Designing a nanobody against an antibiotic biosynthesis monooxygenase

The target is an antibiotic biosynthesis monooxygenase from Alphaproteobacteria.

Target sequence: MALLHTAHLRVREEAIEPFRVRLLRHAATSLEREEGCHRFDFSQERSDPTLFLLIEVYADDEALRIHRESAHYLAFRADVQDWVVERHWWFWNDCAPAPQNASGDGVSKEHSGSRIGS

Starting nanobody, numbered sequentially along the chain: DVQLQASGGGSVQAGGSLRLSCVASQNISSFDLMGWYRQVPGSQRERVALIFETVTNYAGSVEGRFTISRDNAKNSIYLQMNNLKPEDSAVYYCRADGTRYYWGQGTQVTVSS

Structure prediction before any mutation:
Amino acid sequence: MALLHTAHLRVREEAIEPFRVRLLRHAATSLEREEGCHRFDFSQERSDPTLFLLIEVYADDEALRIHRESAHYLAFRADVQDWVVERHWWFWNDCAPAPQNASGDGVSKEHSGSRIGS
Amino acid sequence: DVQLQASGGGSVQAGGSLRLSCVASQNISSFDLMGWYRQVPGSQRERVALIFETVTNYAGSVEGRFTISRDNAKNSIYLQMNNLKPEDSAVYYCRADGTRYYWGQGTQVTVSS
């Protein structure tokens, strides 16, 4: 079952352009090297260029595991580590009935790398 | 707030070994990326080693000599440093990334020739 992953990444103001360039390369690398990475898009918030939205679609749980365990993923995380100041991410099931190519929203649960509670 | 306490630094002769430890005040399963950085006075901090789940990344200058590991039960990460060289002398800092990013206090490593 296809997996939709979305994330919000906030970067330092001085890092907007270098982060955008690096993220573009990471998106291209993921699509090129991972058979199971079906979509990797990103956008900036209209009023706040420090905030990026990532939209990723994987063929299944195994495709997501391959992405997260890849050397290029860790290289990306390492390269942007000092630019990113806050990160939130979510995993979504496809809706039923799904739009074509699993680009729609589903039921979500916030996952910030781990539950950061009170 | 999360606190990270680094320890295990000290003085050693070139060719020697040290093991650094970093203990978090919270369960480290809340962090997906952790690692070690080092800094020499007057220079920028440089990445030494990172760990994300089972995947590791090392600076080229330490690859093959240093090993990062993670022990969730002990709430810790470690850096095993073998075949130390004088250029490895620095203050070593641990870092943890989750929703927010945290730095530990440094631990000094001094390698004499």
């Amino acid at each position: 079952m296809a997996l939709l992953h979305t994330a919000h990444l906030r970067v330092r103001e001085e890092a907007i352009e270098p982060f955008r360039v690096r993220l573009l390369r990471h998106a291209a690398t993921s699509l090129e090297r991972e058979e199971g990475c079906h979509r990797f898009d990103f956008s900036q918030e209209r009023s706040d260029p420090t905030l990026f939205l990532l939209i990723e679609v994987y063929a299944d749980d195994e495709a997501l595991r391959i992405h997260r365990e890849s050397a290029h993923y860790l290289a990306f995380r390492a390269d942007v580590q000092d630019w990113v100041v806050e990160r939130h991410w979510w995993f979504w099931n496809d809706c039923a009935p799904a739009p074509q190519n699993a680009s729609g929203d589903g039921v979500s649960k916030e996952h910030s790398g781990s539950r950061i509670g009170s | 707030d999360v606190q990270l306490q680094a320890s295990g630094g000290g003085s050693v002769q070139a060719g020697g070994s040290l093991r650094l430890s970093c203990v978090a005040s919270q369960n480290i399963s809340s962090f997906d990326l952790m690692g070690w950085y080092r800094q020499v006075p007057g220079s920028q901090r440089e990445r030494v080693a990172l760990i994300f789940e089972t995947v590791t990344n090392y600076a080229g200058s330490v690859e093959g000599r240093f090993t990062i590991s993670r022990d969730n039960a002990k709430n810790s990460i470690y850096l095993q440093m073998n075949n130390l060289k004088p250029e490895d002398s620095a203050v070593y800092y641990c870092r943890a990334d989750g929703t927010r990013y945290y730095w530990g206090q440094g631990t000094q490593v001094t390698v004499s020739s």

Every structure and every statement about binding below comes from computational prediction rather than measurement.

The first design carries E53->K/V55->P in the binder's CDR2, and its predicted affinity is lower than that of the starting nanobody. Originally, E53 grazes the target's R68 and V55 rests against the target's E69. The variant has no reliable pose, so its contacts cannot be read. Lysine may be repelled by R68, and proline restricts the backbone and removes an amide hydrogen, but their effects cannot be separated. The start remains the running best.

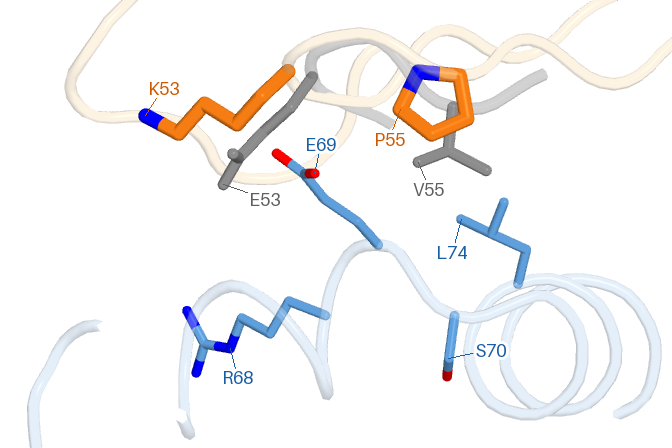
Close-up of E53->K/V55->P, with old side chains in gray, new ones in orange and target residues R68, E69, S70 and L74 in blue. These views use one predicted model apiece and draw its polar contacts as dashes; only those that persist from model to model count as bonds in the text.

T54->R, also in CDR2, leaves predicted affinity about the same. Neither threonine nor arginine makes a lasting contact with the target, so the added positive charge appears to have no partner in this design. The substitution is not kept.

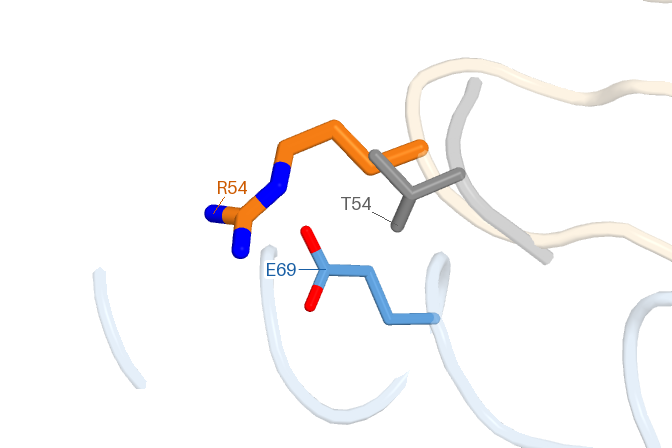
Close-up of T54->R with target residue E69.

E53->R/R95->E reverses a charge in both CDR2 and CDR3, and the design scores below the running best. The binder's R95 normally lies against the target's Q81, hydrogen-bonds to its backbone and forms a salt bridge with the target's D82. Glutamate would put acid beside acid there, while R53 would bring a positive charge toward the target's R68. No dependable pose emerges, and either change could be responsible.

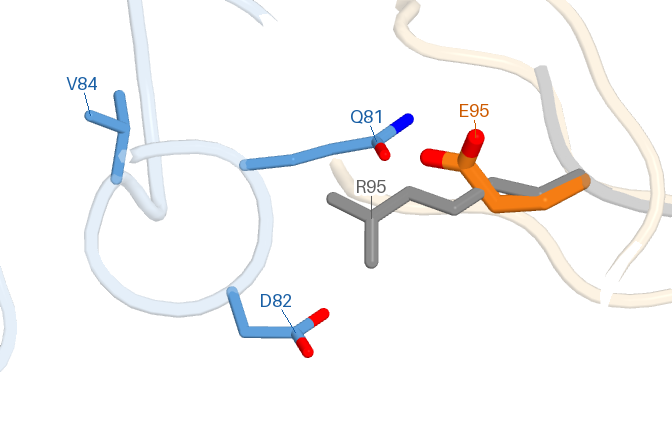
Close-up of R95->E, with the variant laid onto the earlier design's pose, and target residues Q81, D82 and V84.

With Y101->F in CDR3, predicted affinity is essentially unchanged. Tyrosine packs against the target's V84, whereas phenylalanine, which lacks the hydroxyl, also reaches V85, E86 and R87 on the adjoining strand. The hydroxyl seems dispensable, yet the wider contact brings no advantage, and tyrosine stays.

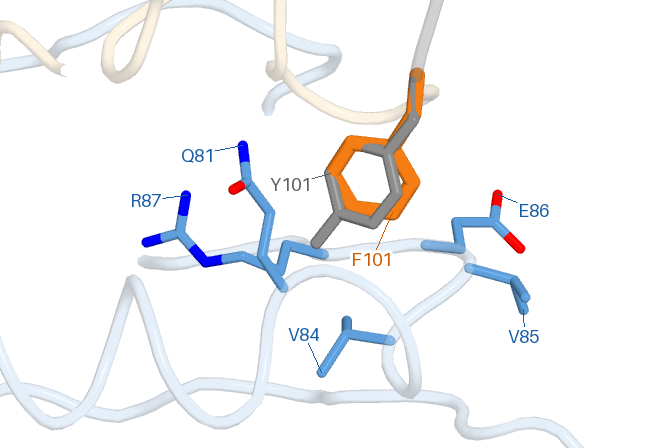
Close-up of Y101->F with target residues Q81, V84, V85, E86 and R87.

L50->F/G98->L gives a predicted loss. In the running best, CDR2's L50 only brushes the target's A78, and CDR3's G98 lightly touches the target's R87 and W89. Both substitutions add bulk at the target surface, and replacing glycine also limits how the backbone can bend. Crowding is plausible, but the variant's pose is too uncertain to locate a clash.

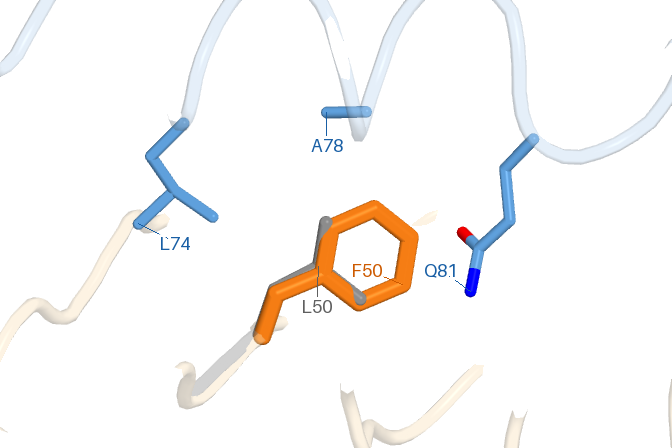
Close-up of L50->F, with the variant laid onto the earlier design's pose, and target residues L74, A78 and Q81.

When E53->R is made alone, predicted affinity decreases. The binder's glutamate has only slight contact with the target's R68, yet arginine in its place is enough to leave the pose unresolved. Charges act over a distance, so repulsion from R68 is a reasonable inference, and it also fits the design containing K53. This result further means that the earlier paired loss cannot be pinned on R95->E.

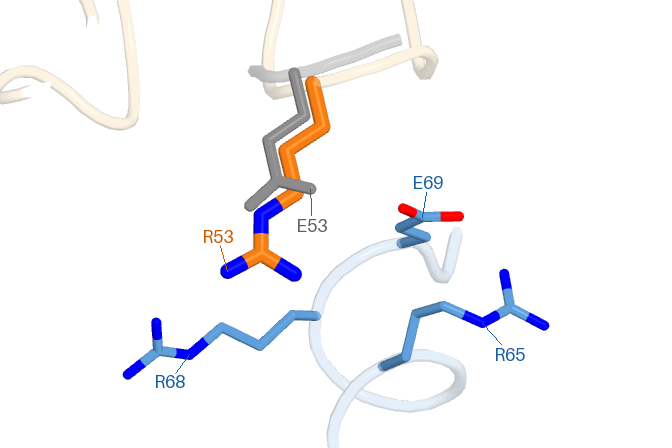
Close-up of E53->R with target residues R65, R68 and E69.

The design with L33->Y/D97->T scores below the running best, which is still the starting nanobody. L33 in CDR1 lies against the target's R77, and D97 in CDR3 hydrogen-bonds to the target's Q81. Tyrosine needs more room than leucine, and threonine is a neutral, branched substitute for a carboxylate. Either might upset the fit against this helix, but the variant cannot be placed with confidence, so the cause remains open.

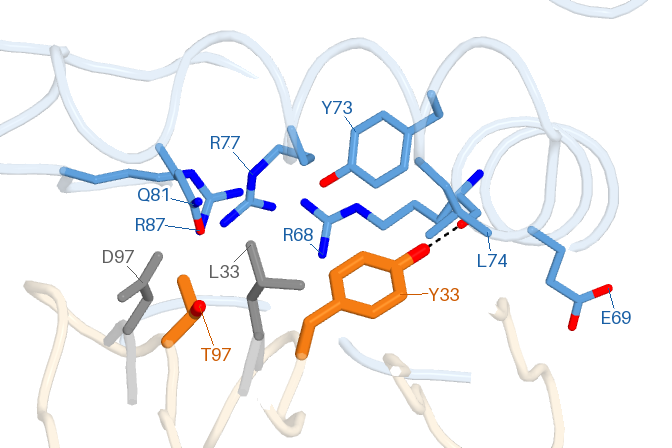
Close-up of L33->Y/D97->T with target residues R68, E69, Y73, L74, R77, Q81 and R87.

For T54->R/V55->T, predicted affinity is higher. Valine at binder position 55 merely packs against the target's E69. Threonine has a similar shape but carries a hydroxyl, and it hydrogen-bonds to the E69 backbone while packing against the target's L74. R54 forms a salt bridge with E69, where T54 had no lasting contact, although it also approaches the like charge of the target's R65. The binder's L50 now meets L74 as well. Since T54->R alone made no difference, the gain probably comes from T55 or from the pair working together. Both are carried forward in the new running best.

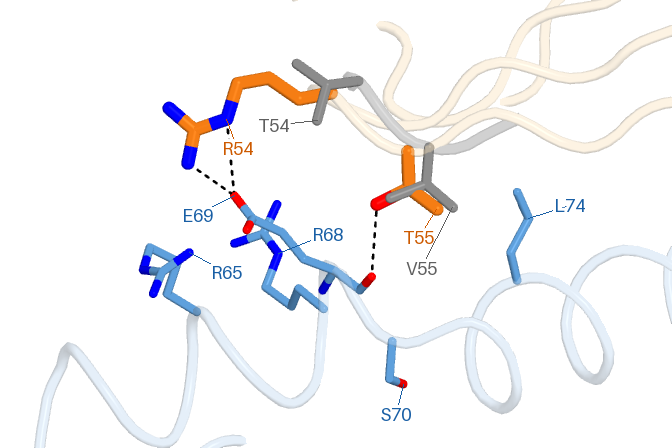
Close-up of T54->R/V55->T with target residues R65, R68, E69, S70 and L74.

Y101->H produces a large predicted gain. In the running best, tyrosine packs against the target's V84 and V85, while the smaller, more polar histidine hardly touches them. Its neighbor in the binder, R100, gains a salt bridge with the target's E86. Direct contact by residue 101 therefore does not explain the result, which agrees with the lack of benefit from phenylalanine's wider contact. A smaller ring may instead let CDR3 settle so that R100 reaches its partner. H101 joins the running best.

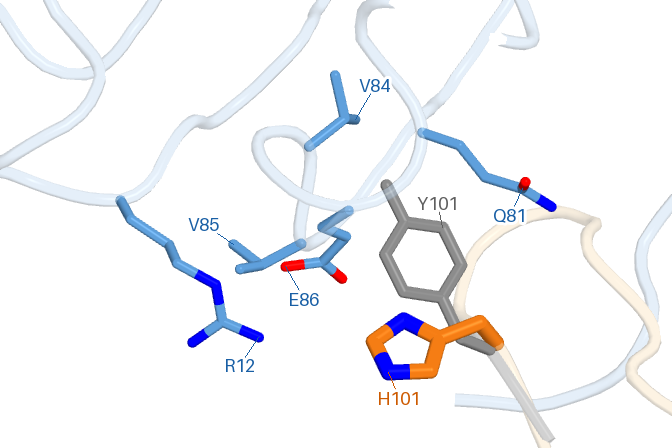
Close-up of Y101->H with target residues R12, Q81, V84, V85 and E86.

S30->T in CDR1 has no appreciable effect on predicted affinity. Threonine keeps the hydroxyl and adds a methyl group, but neither residue engages the target consistently. Serine is retained.

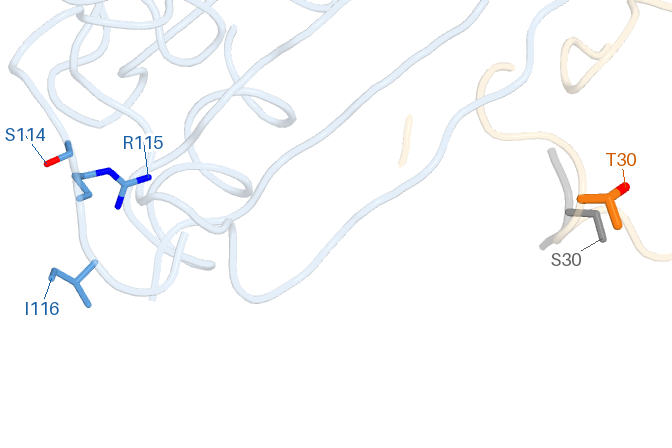
Close-up of S30->T with target residues S114, R115 and I116.

S30->V likewise scores level with the running best and is set aside. Valine removes the hydroxyl altogether and still finds no stable contact. Binder position 30 seems to lie outside the working interface, where small polar and nonpolar side chains serve equally well.

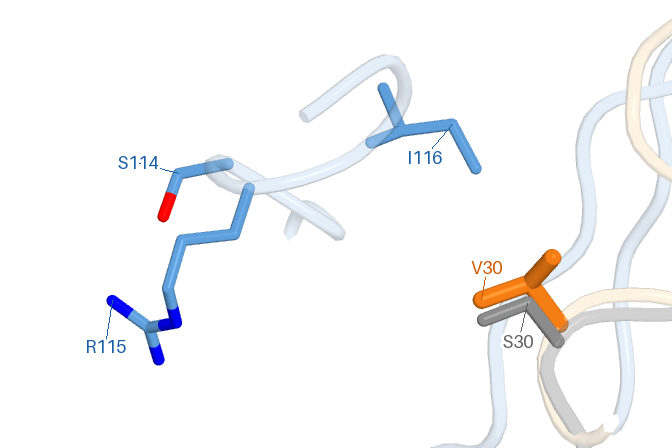
Close-up of S30->V with target residues S114, R115 and I116.

With L50->F as the only substitution, predicted affinity is lower. Phenylalanine packs against the target's L74 and A78, just as leucine does in the running best, but the binder's T55 loses its hydrogen bond to the backbone of the target's E69. The larger ring may displace CDR2 enough to break that bond without gaining a new partner. This fits the earlier loss with L50->F/G98->L, although it leaves the role of G98 unsettled.

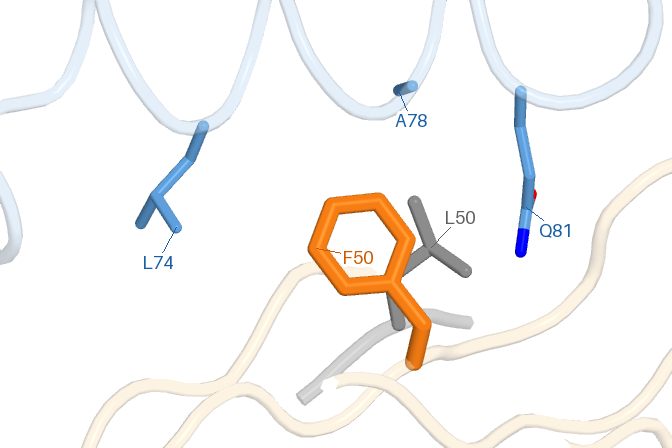
Close-up of L50->F with target residues L74, A78 and Q81.

D97->L causes a large predicted loss. Aspartate both packs against and hydrogen-bonds to the target's Q81, whereas leucine, similar in shape but nonpolar, keeps only the packing. The disturbance spreads through the binder: L33 loses contact with the target's Q81, L50 with L74, and R100 no longer forms its salt bridge with E86. The carboxylate's hydrogen bond probably helps to position the binder as a whole, a reading consistent with the loss in the design containing T97.

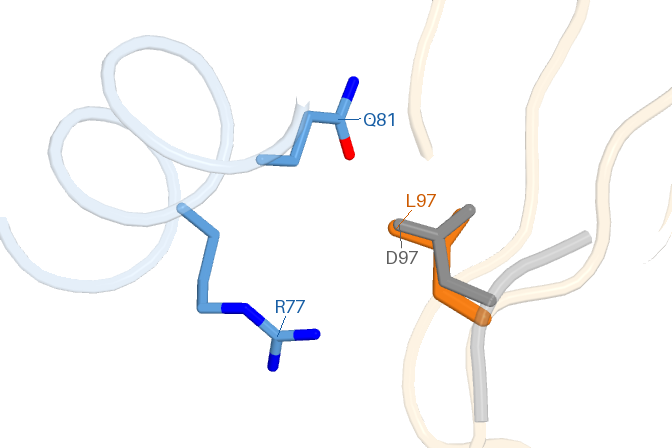
Close-up of D97->L with target residues R77 and Q81.

Predicted affinity increases with F52->L in CDR2. Phenylalanine lies against the target's R68 and Y73, while leucine packs against E69, Y73 and L74. The backbones of the binder's E53, R54 and T55 all gain hydrogen bonds to the target's E69. The binder's E53 gives up a salt bridge with R68 but also escapes the like charge of E69, and L33 loses its contact with the target's Q81. The smaller side chain appears to let the loop close around E69, whose carboxylate is a natural acceptor for backbone amides. This design becomes the running best.

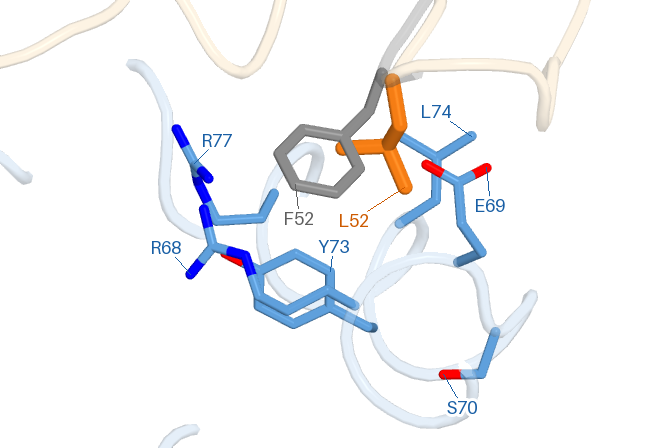
Close-up of F52->L with target residues R68, E69, S70, Y73, L74 and R77.

N57->W, further along CDR2, yields neither a predicted gain nor a loss. Tryptophan rests on the target's L74, as asparagine does. The binder's E53 and R54 trade their backbone hydrogen bonds to the target's E69 for salt bridges with R68 and E69, respectively, and L52 shifts from E69 to the target's R77. These exchanges may roughly cancel, and asparagine is kept.

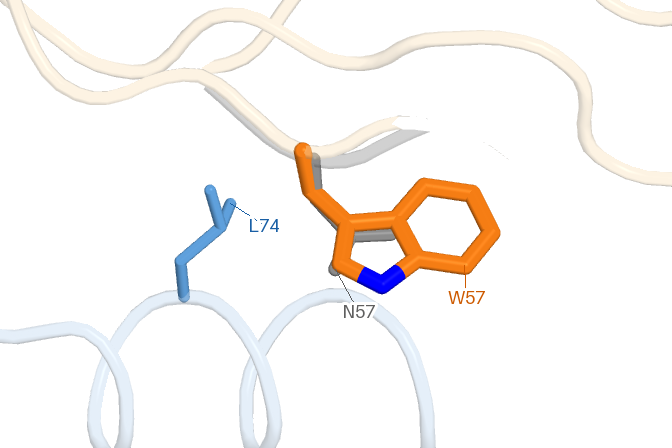
Close-up of N57->W with target residue L74.

L52->F/R54->T restores the starting residues at both positions and scores below the running best. Phenylalanine returns to the target's R68 and Y73, and T54 only grazes the target's E69, to which the R54 backbone was hydrogen-bonded. The binder's E53 and T55 also lose hydrogen bonds to E69. E53 regains its salt bridge with R68 but again lies near the like charge of E69, and L33 returns to the target's Q81. This largely reverses the changes seen with F52->L, so phenylalanine may account for the loss, while the separate effect of R54->T is unknown.

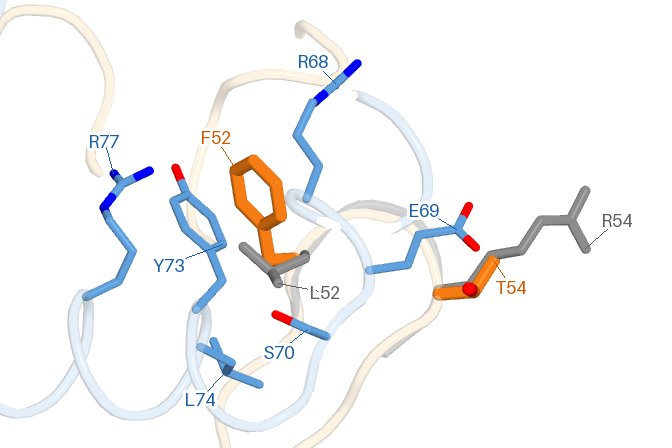
Close-up of L52->F/R54->T with target residues R68, E69, S70, Y73, L74 and R77.

The best design overall carries F52->L/T54->R/V55->T/Y101->H. Its predicted affinity is far higher than that of the start, and its interface is modelled with confidence.

Final sequence: DVQLQASGGGSVQAGGSLRLSCVASQNISSFDLMGWYRQVPGSQRERVALILERTTNYAGSVEGRFTISRDNAKNSIYLQMNNLKPEDSAVYYCRADGTRHYWGQGTQVTVSS

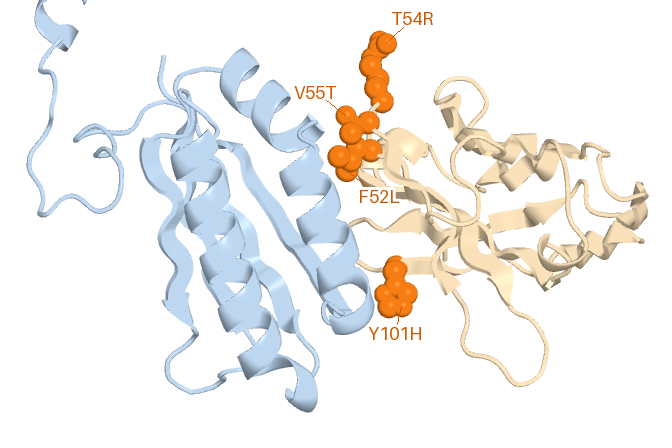
The whole final complex, with the target in pale blue, the binder in pale orange and side chains that differ from the start as orange spheres.

The predictions favor a binder that holds the target's helical surface from R68 to D82 together with the neighboring strand. CDR2 should surround the target's E69 with hydrogen bonds, using the backbone of positions 53 to 55 and a small hydroxyl-bearing residue such as threonine at 55, here accompanied by R54. Leucine suits binder positions 50 and 52, which cover the target's Y73, L74 and A78 between them.

The target's Q81 calls for polar partners, supplied by the binder's D97, R95 and framework Y37, and R95 also pairs with the target's D82. Along the strand, the binder's G98 and T99 hydrogen-bond through their backbones to the target's R87, and R100 pairs with E86, an arrangement that does best with histidine at 101 among the rings tried. The binder's D32, never varied, offers an acid to the target's R68, R77 and R87, while L33 packs against R77.

The predictions argue against phenylalanine at binder positions 50 and 52, a positive charge at 53 and a nonpolar replacement for D97. Small changes at 30 and extra bulk at 57 offer no predicted benefit. Across these designs, side chains that leave the loops room to make their hydrogen bonds and salt bridges fare better than those that simply add contact surface.